User: The target is a CBS domain-containing protein from Bacillota: MAKVENRTLREIMTKDVATVTLKDNVYEVACKMRDWNVGVIPVVDEKEDVIGVITDRDIVIRGLAEKRQGSAAIEQVMSRDIILGQPGMTVDEAAKIMAQHQIRRLPVVENGKLVGIVAIADMAVREVHQDETNEAIREISQPTQS

The starting antibody Fv is: VH: QVQLQESGPGLVKPSETLSLTCTVSGFLIYEYSIHWVRQAPGKGLEWLGVILTNGGTNYNTPFTSRLTISVDTSKNQFSLKLSSVTAADTAVYYCARSELKRGYHWGQGTLVTVSS VL: EIVLTQSPDFQSVTPKEKVTITCRASQSVKNSLHWYQQKPDQSPKLLIKHATTLESGIPSRFSGSGSGTDFTLTINSLEAEDAATYYCQQQFFLPDTFGQGTKLEIK

Predicted starting complex, target first:
């Protein structure tokens, strides 16, 4: 019998993930964020390989703050240095990585292709994981002081 | 095409603050995480910390009280400040770009000597 | 933190011979293990990423193997220019950590 901490991302990940491609512009990404009620959208190519992510913060900081319009190409606002999970990664491993990199969503990739996404909230449902998950939530939920 | 260049004073007196910059070119400054690593003369590599694409930082535990890593997007520069230095902080300091945890691409490094 | 232990610390080798350097992690890093070459007064140069993937522009005599905790860098048919110090690095958990280094010299 595997302990709860040995559960994998494949077992808990959300497989129905909103994505965009380089053919979308910033306005279209924002609409998808609104319609799917998400703050993070993976960018995929025509083969479904993950090539980046866009966050609502990216749109504000790299888009609006740089005076870019909604018609701007998403390459100008997307992040290419992203942290990815693997289906065989355990919940505890993923929670630690998300805390260390201060992220609330982790795209799950197998052989370069998007297969799911996990949110820190999906990990917080289990009492056994509360210590690791609570630390991650506190770290990534705290505002950055400027 | 993508380049990182460290710069700083070369010599710092004990108890003062070591201040370095990493000037980047060939990419937008927030596209990648930037790591700082140092190497004491004749010694191995020591990870200091990272500034993430979201502006957050993560510092190696021994340095959390002395280290500040920051970014100035208007100058395409990353900065490292290490306060209260001693001779043990003498090292070559590197900035490095990393993406998708696929290893580092390093700057040239800059030697900082802490001496009276 | 994850400790990486390399073996050997130092090796004097003859050109054209096969060289093997090992790196052992204190806990599993999956395949998040990279190898670097560092020559005197130069910055480290990435050779192998993700345990086995040769970086672009690196000669095919270099190869990597292993996963989890035990990793190996192999130089098939050593050349004089390969005299350097070699480091392994893990990027599974922060802090990113490095092995203590393996210095190769040519006889």
């Amino acid at each position: 019998m595997a302990k709860v901490e040995n559960r994998t991302l494949r077992e808990i990940m959300t497989k129905d993930v909103a994505t965009v491609t380089l053919k979308d512009n910033v306005y279209e990404v924002a609409c998808k964020m609104r319609d799917w009620n998400v703050g993070v959208i993976p960018v995929v190519d025509e083969k479904e390989d993950v090539i980046g992510v866009i966050t609502d913060r990216d749109i504000v900081i790299r888009g609006l703050a740089e005076k870019r319009q909604g018609s701007a190409a998403i390459e100008q606002v997307m992040s290419r240095d992203i942290i990815l999970g693997q289906p065989g990664m355990t919940v505890d491993e993923a929670a630690k990585i998300m805390a260390q990199h201060q992220i609330r969503r982790l795209p799950v990739v197998e052989n370069g292709k998007l297969v799911g996404i996990v949110a820190i909230a999906d990990m917080a449902v289990r009492e056994v994981h509360q210590d690791e998950t609570n630390e991650a939530i506190r770290e990534i939920s705290q505002p950055t002081q400027s | 095409q993508v380049q990182l260049q460290e710069s700083g004073p070369g010599l710092v007196k004990p108890s003062e603050t070591l201040s370095l910059t990493c000037t980047v070119s060939g990419f937008l400054i927030y596209e990648y995480s930037i790591h700082w690593v140092r190497q004491a003369p004749g010694k191995g590599l020591e990870w200091l910390g990272v500034i993430l694409t979201n502006g957050g930082t993560n510092y190696n535990t021994p340095f959390t009280s002395r280290l500040t890593i920051s970014v100035d997007t208007s100058k395409n520069q990353f900065s490292l400040k290490l306060s209260s230095v001693t001779a043990a902080d003498t090292a070559v300091y590197y900035c490095a770009r990393s993406e998708l945890k696929r290893g580092y691409h390093w700057g040239q490094g800059t030697l900082v000597t802490v001496s009276s | 933190e994850i400790v990486l232990t390399q073996s050997p610390d130092f090796q004097s080798v003859t050109p054209k011979e096969k060289v093997t350097i090992t790196c052992r992690a204190s806990q599993s890093v999956k395949n998040s293990l990279h190898w670097y070459q560092q020559k005197p007064d130069q910055s480290p140069k990435l050779l192998i990423k993700h345990a086995t993937t040769l970086e672009s522009g690196i000669p095919s005599r270099f190869s990597g193997s292993g996963s989890g905790t035990d990793f190996t860098l192999t130089i098939n048919s050593l050349e004089a220019e390969d005299a350097a110090t070699y480091y392994c690095q893990q990027q599974f958990f922060l802090p990113d950590t490095f092995g203590q280094g393996t210095k190769l010299e040519i006889k």

Where do they meet?

Advisor: With each chain numbered sequentially, VH covers target Arg62 and the loop from Arg80 to Leu84, while VL lies against the helix bearing Glu93, Lys96 and Ile97. Both reach target Gln100 and His101. All structures and binding effects here are computed, not measured, and may be mistaken.

User: VH Tyr30 rests on target Arg62 and makes a backbone hydrogen bond to it. VL Phe93 contacts target Glu93, Lys96 and Ile97. Any binding benefit from Tyr30 to Gln with Phe93 to Asp?

Advisor: None. The pair is a large predicted liability, so the start remains the working design. No reliable pose emerges. Losing the ring against Arg62 or placing an acid near Glu93 could be responsible.

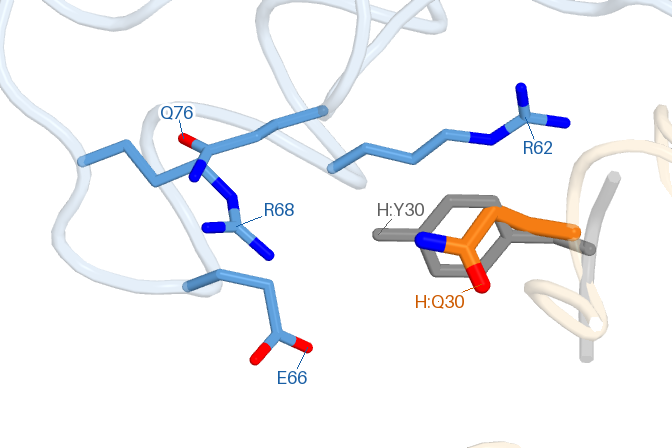
VH Tyr30 to Gln is overlaid on the earlier pose near target Arg62 and Gln76, with the old side chain gray, the new orange and target residues blue. Dashes in these pictures mark polar contacts in a single prediction; only those that persist from model to model count as bonds in the text.

User: VH Leu28 grazes target Gln76. VH Leu100 sits against target Ile82 and Leu84, its backbone bonding to Asp81. Is Leu28 to Ile with Leu100 to Asp deleterious?

Advisor: Yes, severely so in the prediction, and both are dropped. The binding arrangement is uncertain. A charge against hydrophobic residues seems the likelier cause, though the edits are not separated.

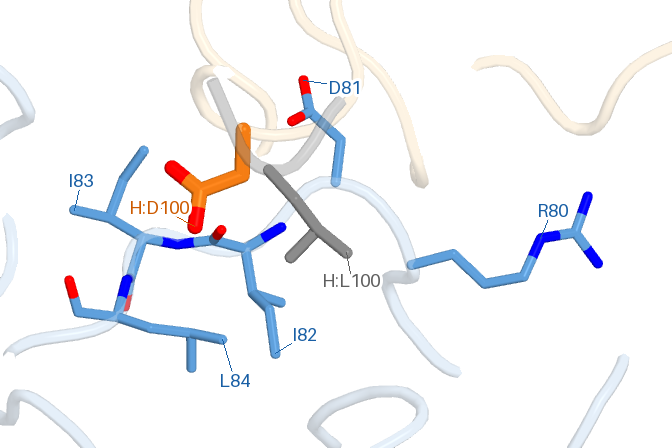
VH Leu100 to Asp is overlaid on the earlier pose beside target Asp81, Ile82 and Leu84.

User: VL Lys30 forms a salt bridge with target Glu93. Rate Lys30 to Tyr as positive, negative or null for affinity.

Advisor: Positive, by prediction, and it joins the working design. Tyrosine hydrogen-bonds to Glu93 and lies against it, Gly88 and Met89. That broader contact probably outweighs the lost charge pair.

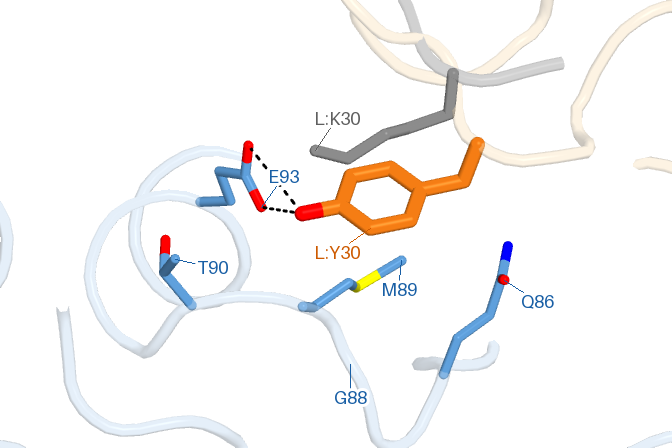
VL Lys30 to Tyr appears with target Gly88, Met89 and Glu93.

User: VH Ser98 only brushes target Asp81. Is Ser98 to Gln likely to strengthen binding?

Advisor: No, it is predicted to weaken it greatly, so serine stays. There is no dependable pose to explain why, but a longer side chain may crowd the site or distort CDR-H3.

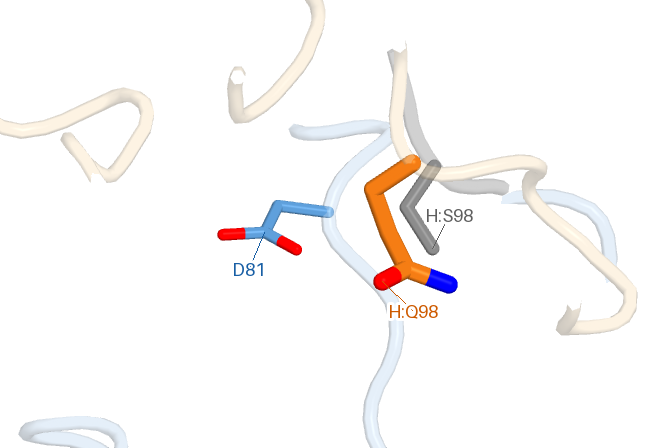
VH Ser98 to Gln appears with target Asp81.

User: VH Glu99 skims target Arg80 and Asp81. VH Lys101 contacts target Ile83 and hydrogen-bonds to His101. Is Glu99 to Asp with Lys101 to Gln expected to increase affinity?

Advisor: Yes, an increase is expected, and both carry forward. Asp99 hardly meets Asp81, while Gln101 keeps the Ile83 contact and bonds to the backbone of target Leu84. VH Leu100 loses its Leu84 packing. The new bond may help, but this step cannot assign credit.

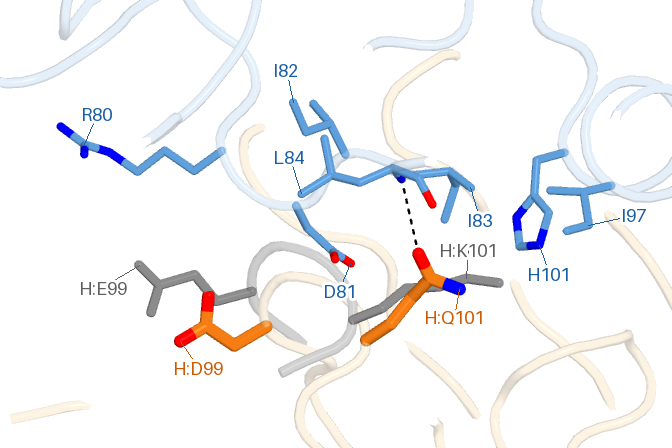
VH Lys101 to Gln and Glu99 to Asp appear with target Asp81, Ile83, Leu84 and His101.

User: VH Tyr30 now bonds to the target's Gln76 backbone besides engaging Arg62, and VH Asn58 bonds to the Gln100 backbone. Any benefit from Tyr30 to Ser with Asn58 to Asp?

Advisor: None. They are a predicted liability and are discarded. Ser30 scarcely reaches Arg62, Asp58 has no stable contact, and VH Glu31, Thr53 and Asn54 lose hydrogen bonds. Serine may be too small, and aspartate cannot donate a hydrogen bond as asparagine does; either could matter.

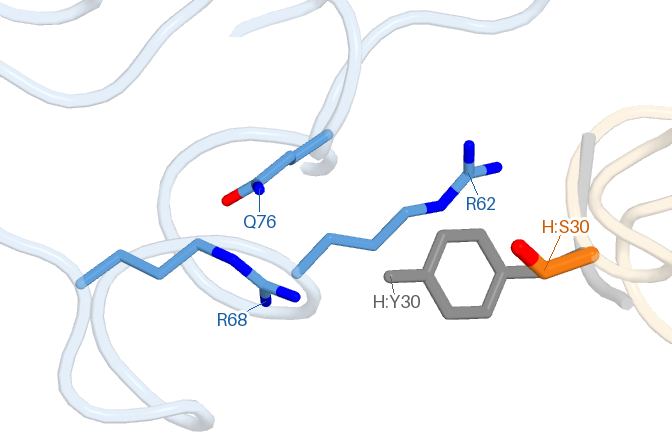
VH Tyr30 to Ser appears with target Arg62 and Gln76.

User: VH Glu31 lies against target Arg80 in a salt bridge and pairs backbone to backbone with Arg80 and Asp81. Is Glu31 to Gln deleterious?

Advisor: No, it is modelled as advantageous and is kept. Glutamine preserves the backbone pairing, hydrogen-bonds to Arg80 and adds bonds to the backbones of target Glu75 and Met78. Its amide can donate to carbonyls, which likely explains the gain, even as VH Asp99 now sits near target Asp81.

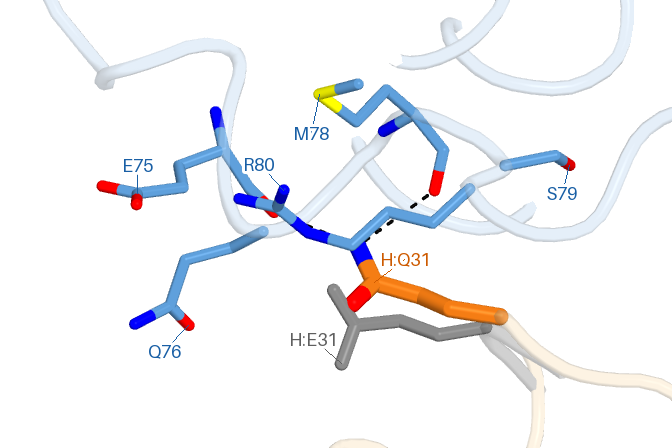
VH Glu31 to Gln appears with target Glu75, Met78 and Arg80.

User: Given that nearby like charge on target Asp81, how does VH Asp99 to Glu rate for affinity?

Advisor: Null, by prediction, so Asp99 stays. Glutamate makes only faint contact with Asp81, suggesting that the close charges cost little.

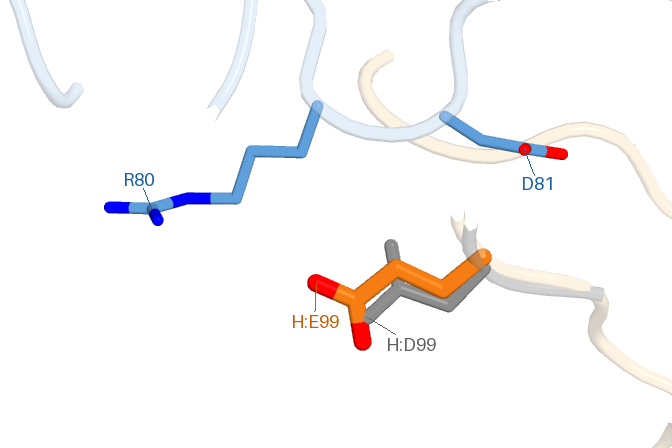
VH Asp99 to Glu appears with target Arg80 and Asp81.

User: VL Ser32 grazes target Gln86. Is Ser32 to Leu likely to strengthen binding?

Advisor: Yes, stronger binding is predicted, and the working design takes it. Leucine only brushes Gln86 and Met89, while VH Asn54 gains a bond to the target's His101 backbone. These contacts do not clearly explain the gain.

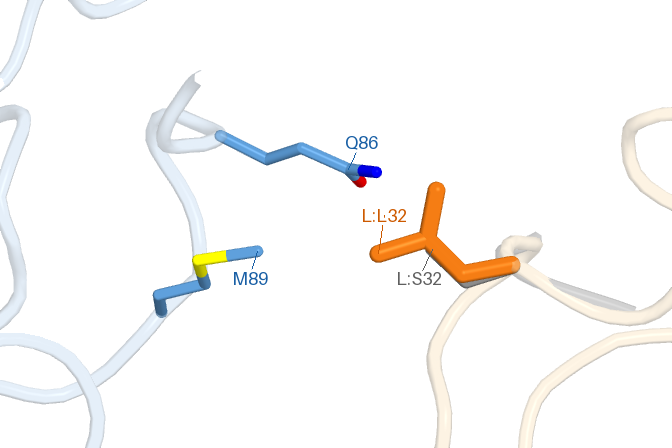
VL Ser32 to Leu appears with target Gln86 and Met89.

User: VL Asn31 hydrogen-bonds to target Gln86. Is Asn31 to Gln expected to increase affinity?

Advisor: No, little change is expected, and asparagine remains. Glutamine makes the same bond, so either amide length seems to fit.

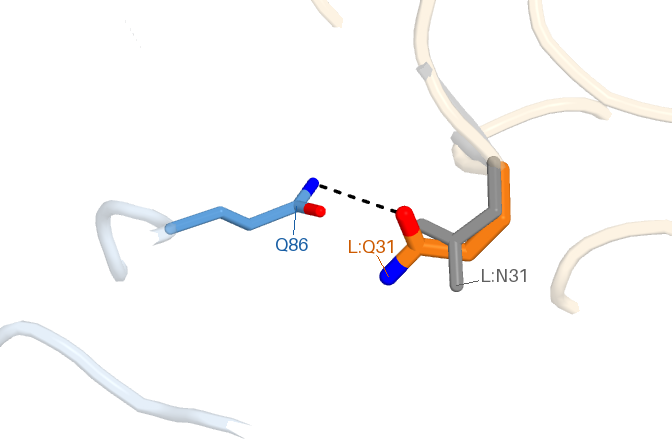
VL Asn31 to Gln appears with target Gln86.

User: VL Phe93 still rests on target Glu93, Lys96 and Ile97. Any benefit from Phe93 to Asn?

Advisor: No predicted benefit or harm, so Phe93 stays. Asparagine keeps only the Lys96 contact, and VH Asn54 loses its bond to target His101. The ring appears dispensable.

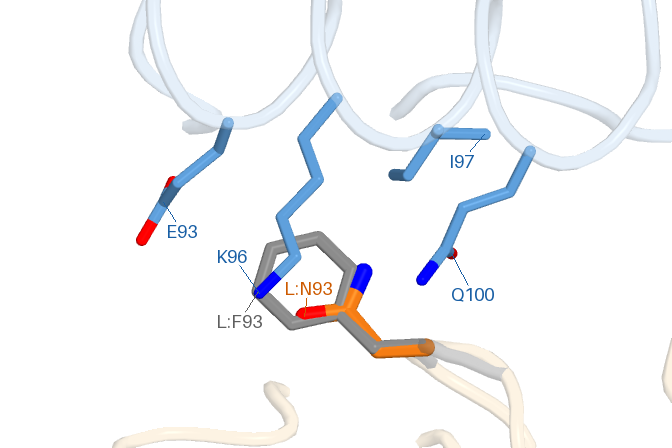
VL Phe93 to Asn appears with target Glu93, Lys96 and Ile97.

User: VH Tyr30 engages target Arg62 and Gln76, and VL Phe93 covers that same helical patch. Is Tyr30 to His with Phe93 to Met deleterious?

Advisor: No, the pair is computed to be neutral and is not adopted. Histidine keeps the Arg62 contacts but loses Gln76, and methionine covers what phenylalanine did. Each plausibly preserves enough packing.

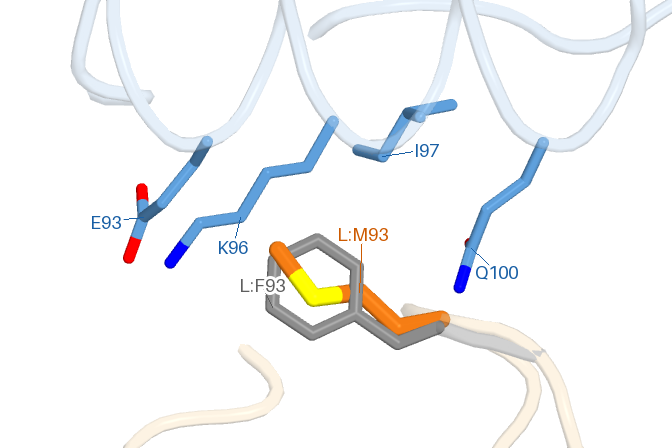
VL Phe93 to Met appears with target Glu93, Lys96 and Ile97.

User: VH Leu52 nestles against target His101 and Gln102. Is Leu52 to Tyr positive, negative or null?

Advisor: Null is the prediction, so leucine stays. Tyrosine contacts His101 and bonds to the target's Gln100 backbone, and VH Thr53 meets target Ser79. However, VH Asn54 loses its bonds to the His101 and Gln102 backbones, so gains and losses may cancel.

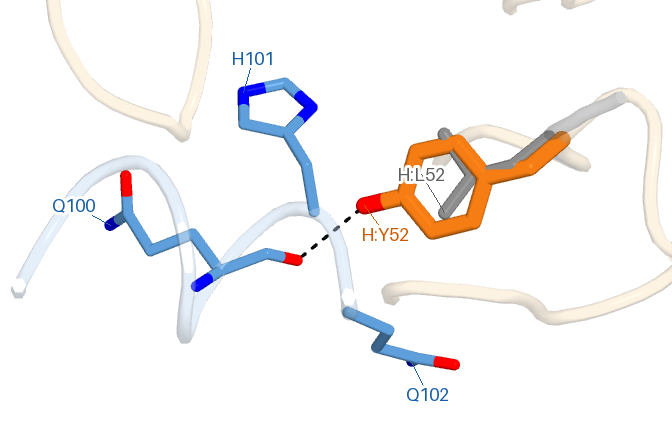
VH Leu52 to Tyr appears with target Gln100, His101 and Gln102.

User: VH Leu28 now leans on target Gln76, and VH Asp99 remains near target Asp81. Is Leu28 to Phe with Asp99 to Gly likely to strengthen binding?

Advisor: No, weaker binding is predicted, and neither is kept. Phenylalanine still contacts Gln76, glycine hardly reaches Asp81, and VH Asn54 loses its bond to target His101. Glycine may loosen CDR-H3, or the ring may fit poorly; this step cannot tell which.

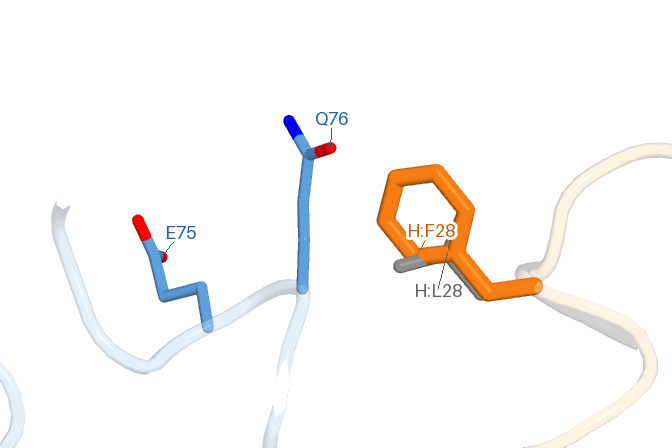
VH Leu28 to Phe appears with target Glu75 and Gln76.

User: Which design ranks highest overall?

Advisor: The one carrying VH Gln31, Asp99 and Gln101 with VL Tyr30 and Leu32. It has a confidently modelled interface and is predicted to bind far better than the start: VH: QVQLQESGPGLVKPSETLSLTCTVSGFLIYQYSIHWVRQAPGKGLEWLGVILTNGGTNYNTPFTSRLTISVDTSKNQFSLKLSSVTAADTAVYYCARSDLQRGYHWGQGTLVTVSS VL: EIVLTQSPDFQSVTPKEKVTITCRASQSVYNLLHWYQQKPDQSPKLLIKHATTLESGIPSRFSGSGSGTDFTLTINSLEAEDAATYYCQQQFFLPDTFGQGTKLEIK

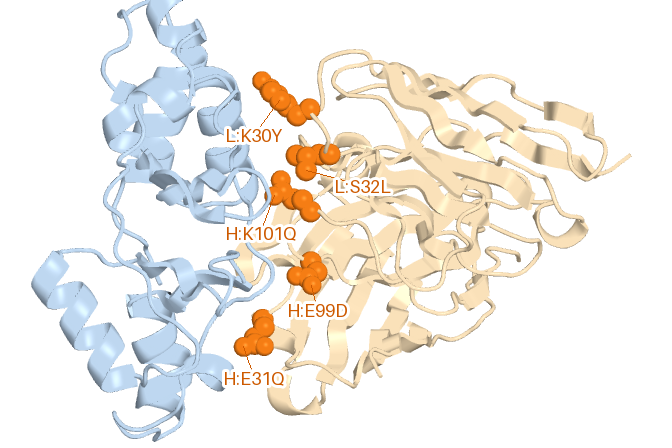
The whole complex shows the target in pale blue and the binder in pale orange, with side chains that differ from the start as orange spheres.

User: What does this target want from a binder?

Advisor: The predictions favor neutral amides that reach the target backbone: VH Gln31 at Glu75 and Met78 and, on evidence from paired edits only, VH Gln101 at Leu84 and VH Asn58 at Gln100. They prefer tyrosine to lysine at VL 30, where it both packs and hydrogen-bonds around target Glu93, and leucine to serine at VL 32. Paired edits also suggest keeping a ring at VH 30 against target Arg62 and a hydrophobic side chain at VH 100 against target Ile82 and Leu84.

VL 31, VL 93 and VH 52 tolerate the uncharged alternatives tried, and VH 99 accepts either acid. The predictions argue most directly against enlarging VH Ser98 to glutamine. Less certainly, they disfavor aspartate at VH 58, VH 100 or VL 93, and the combination of VH Phe28 with Gly99.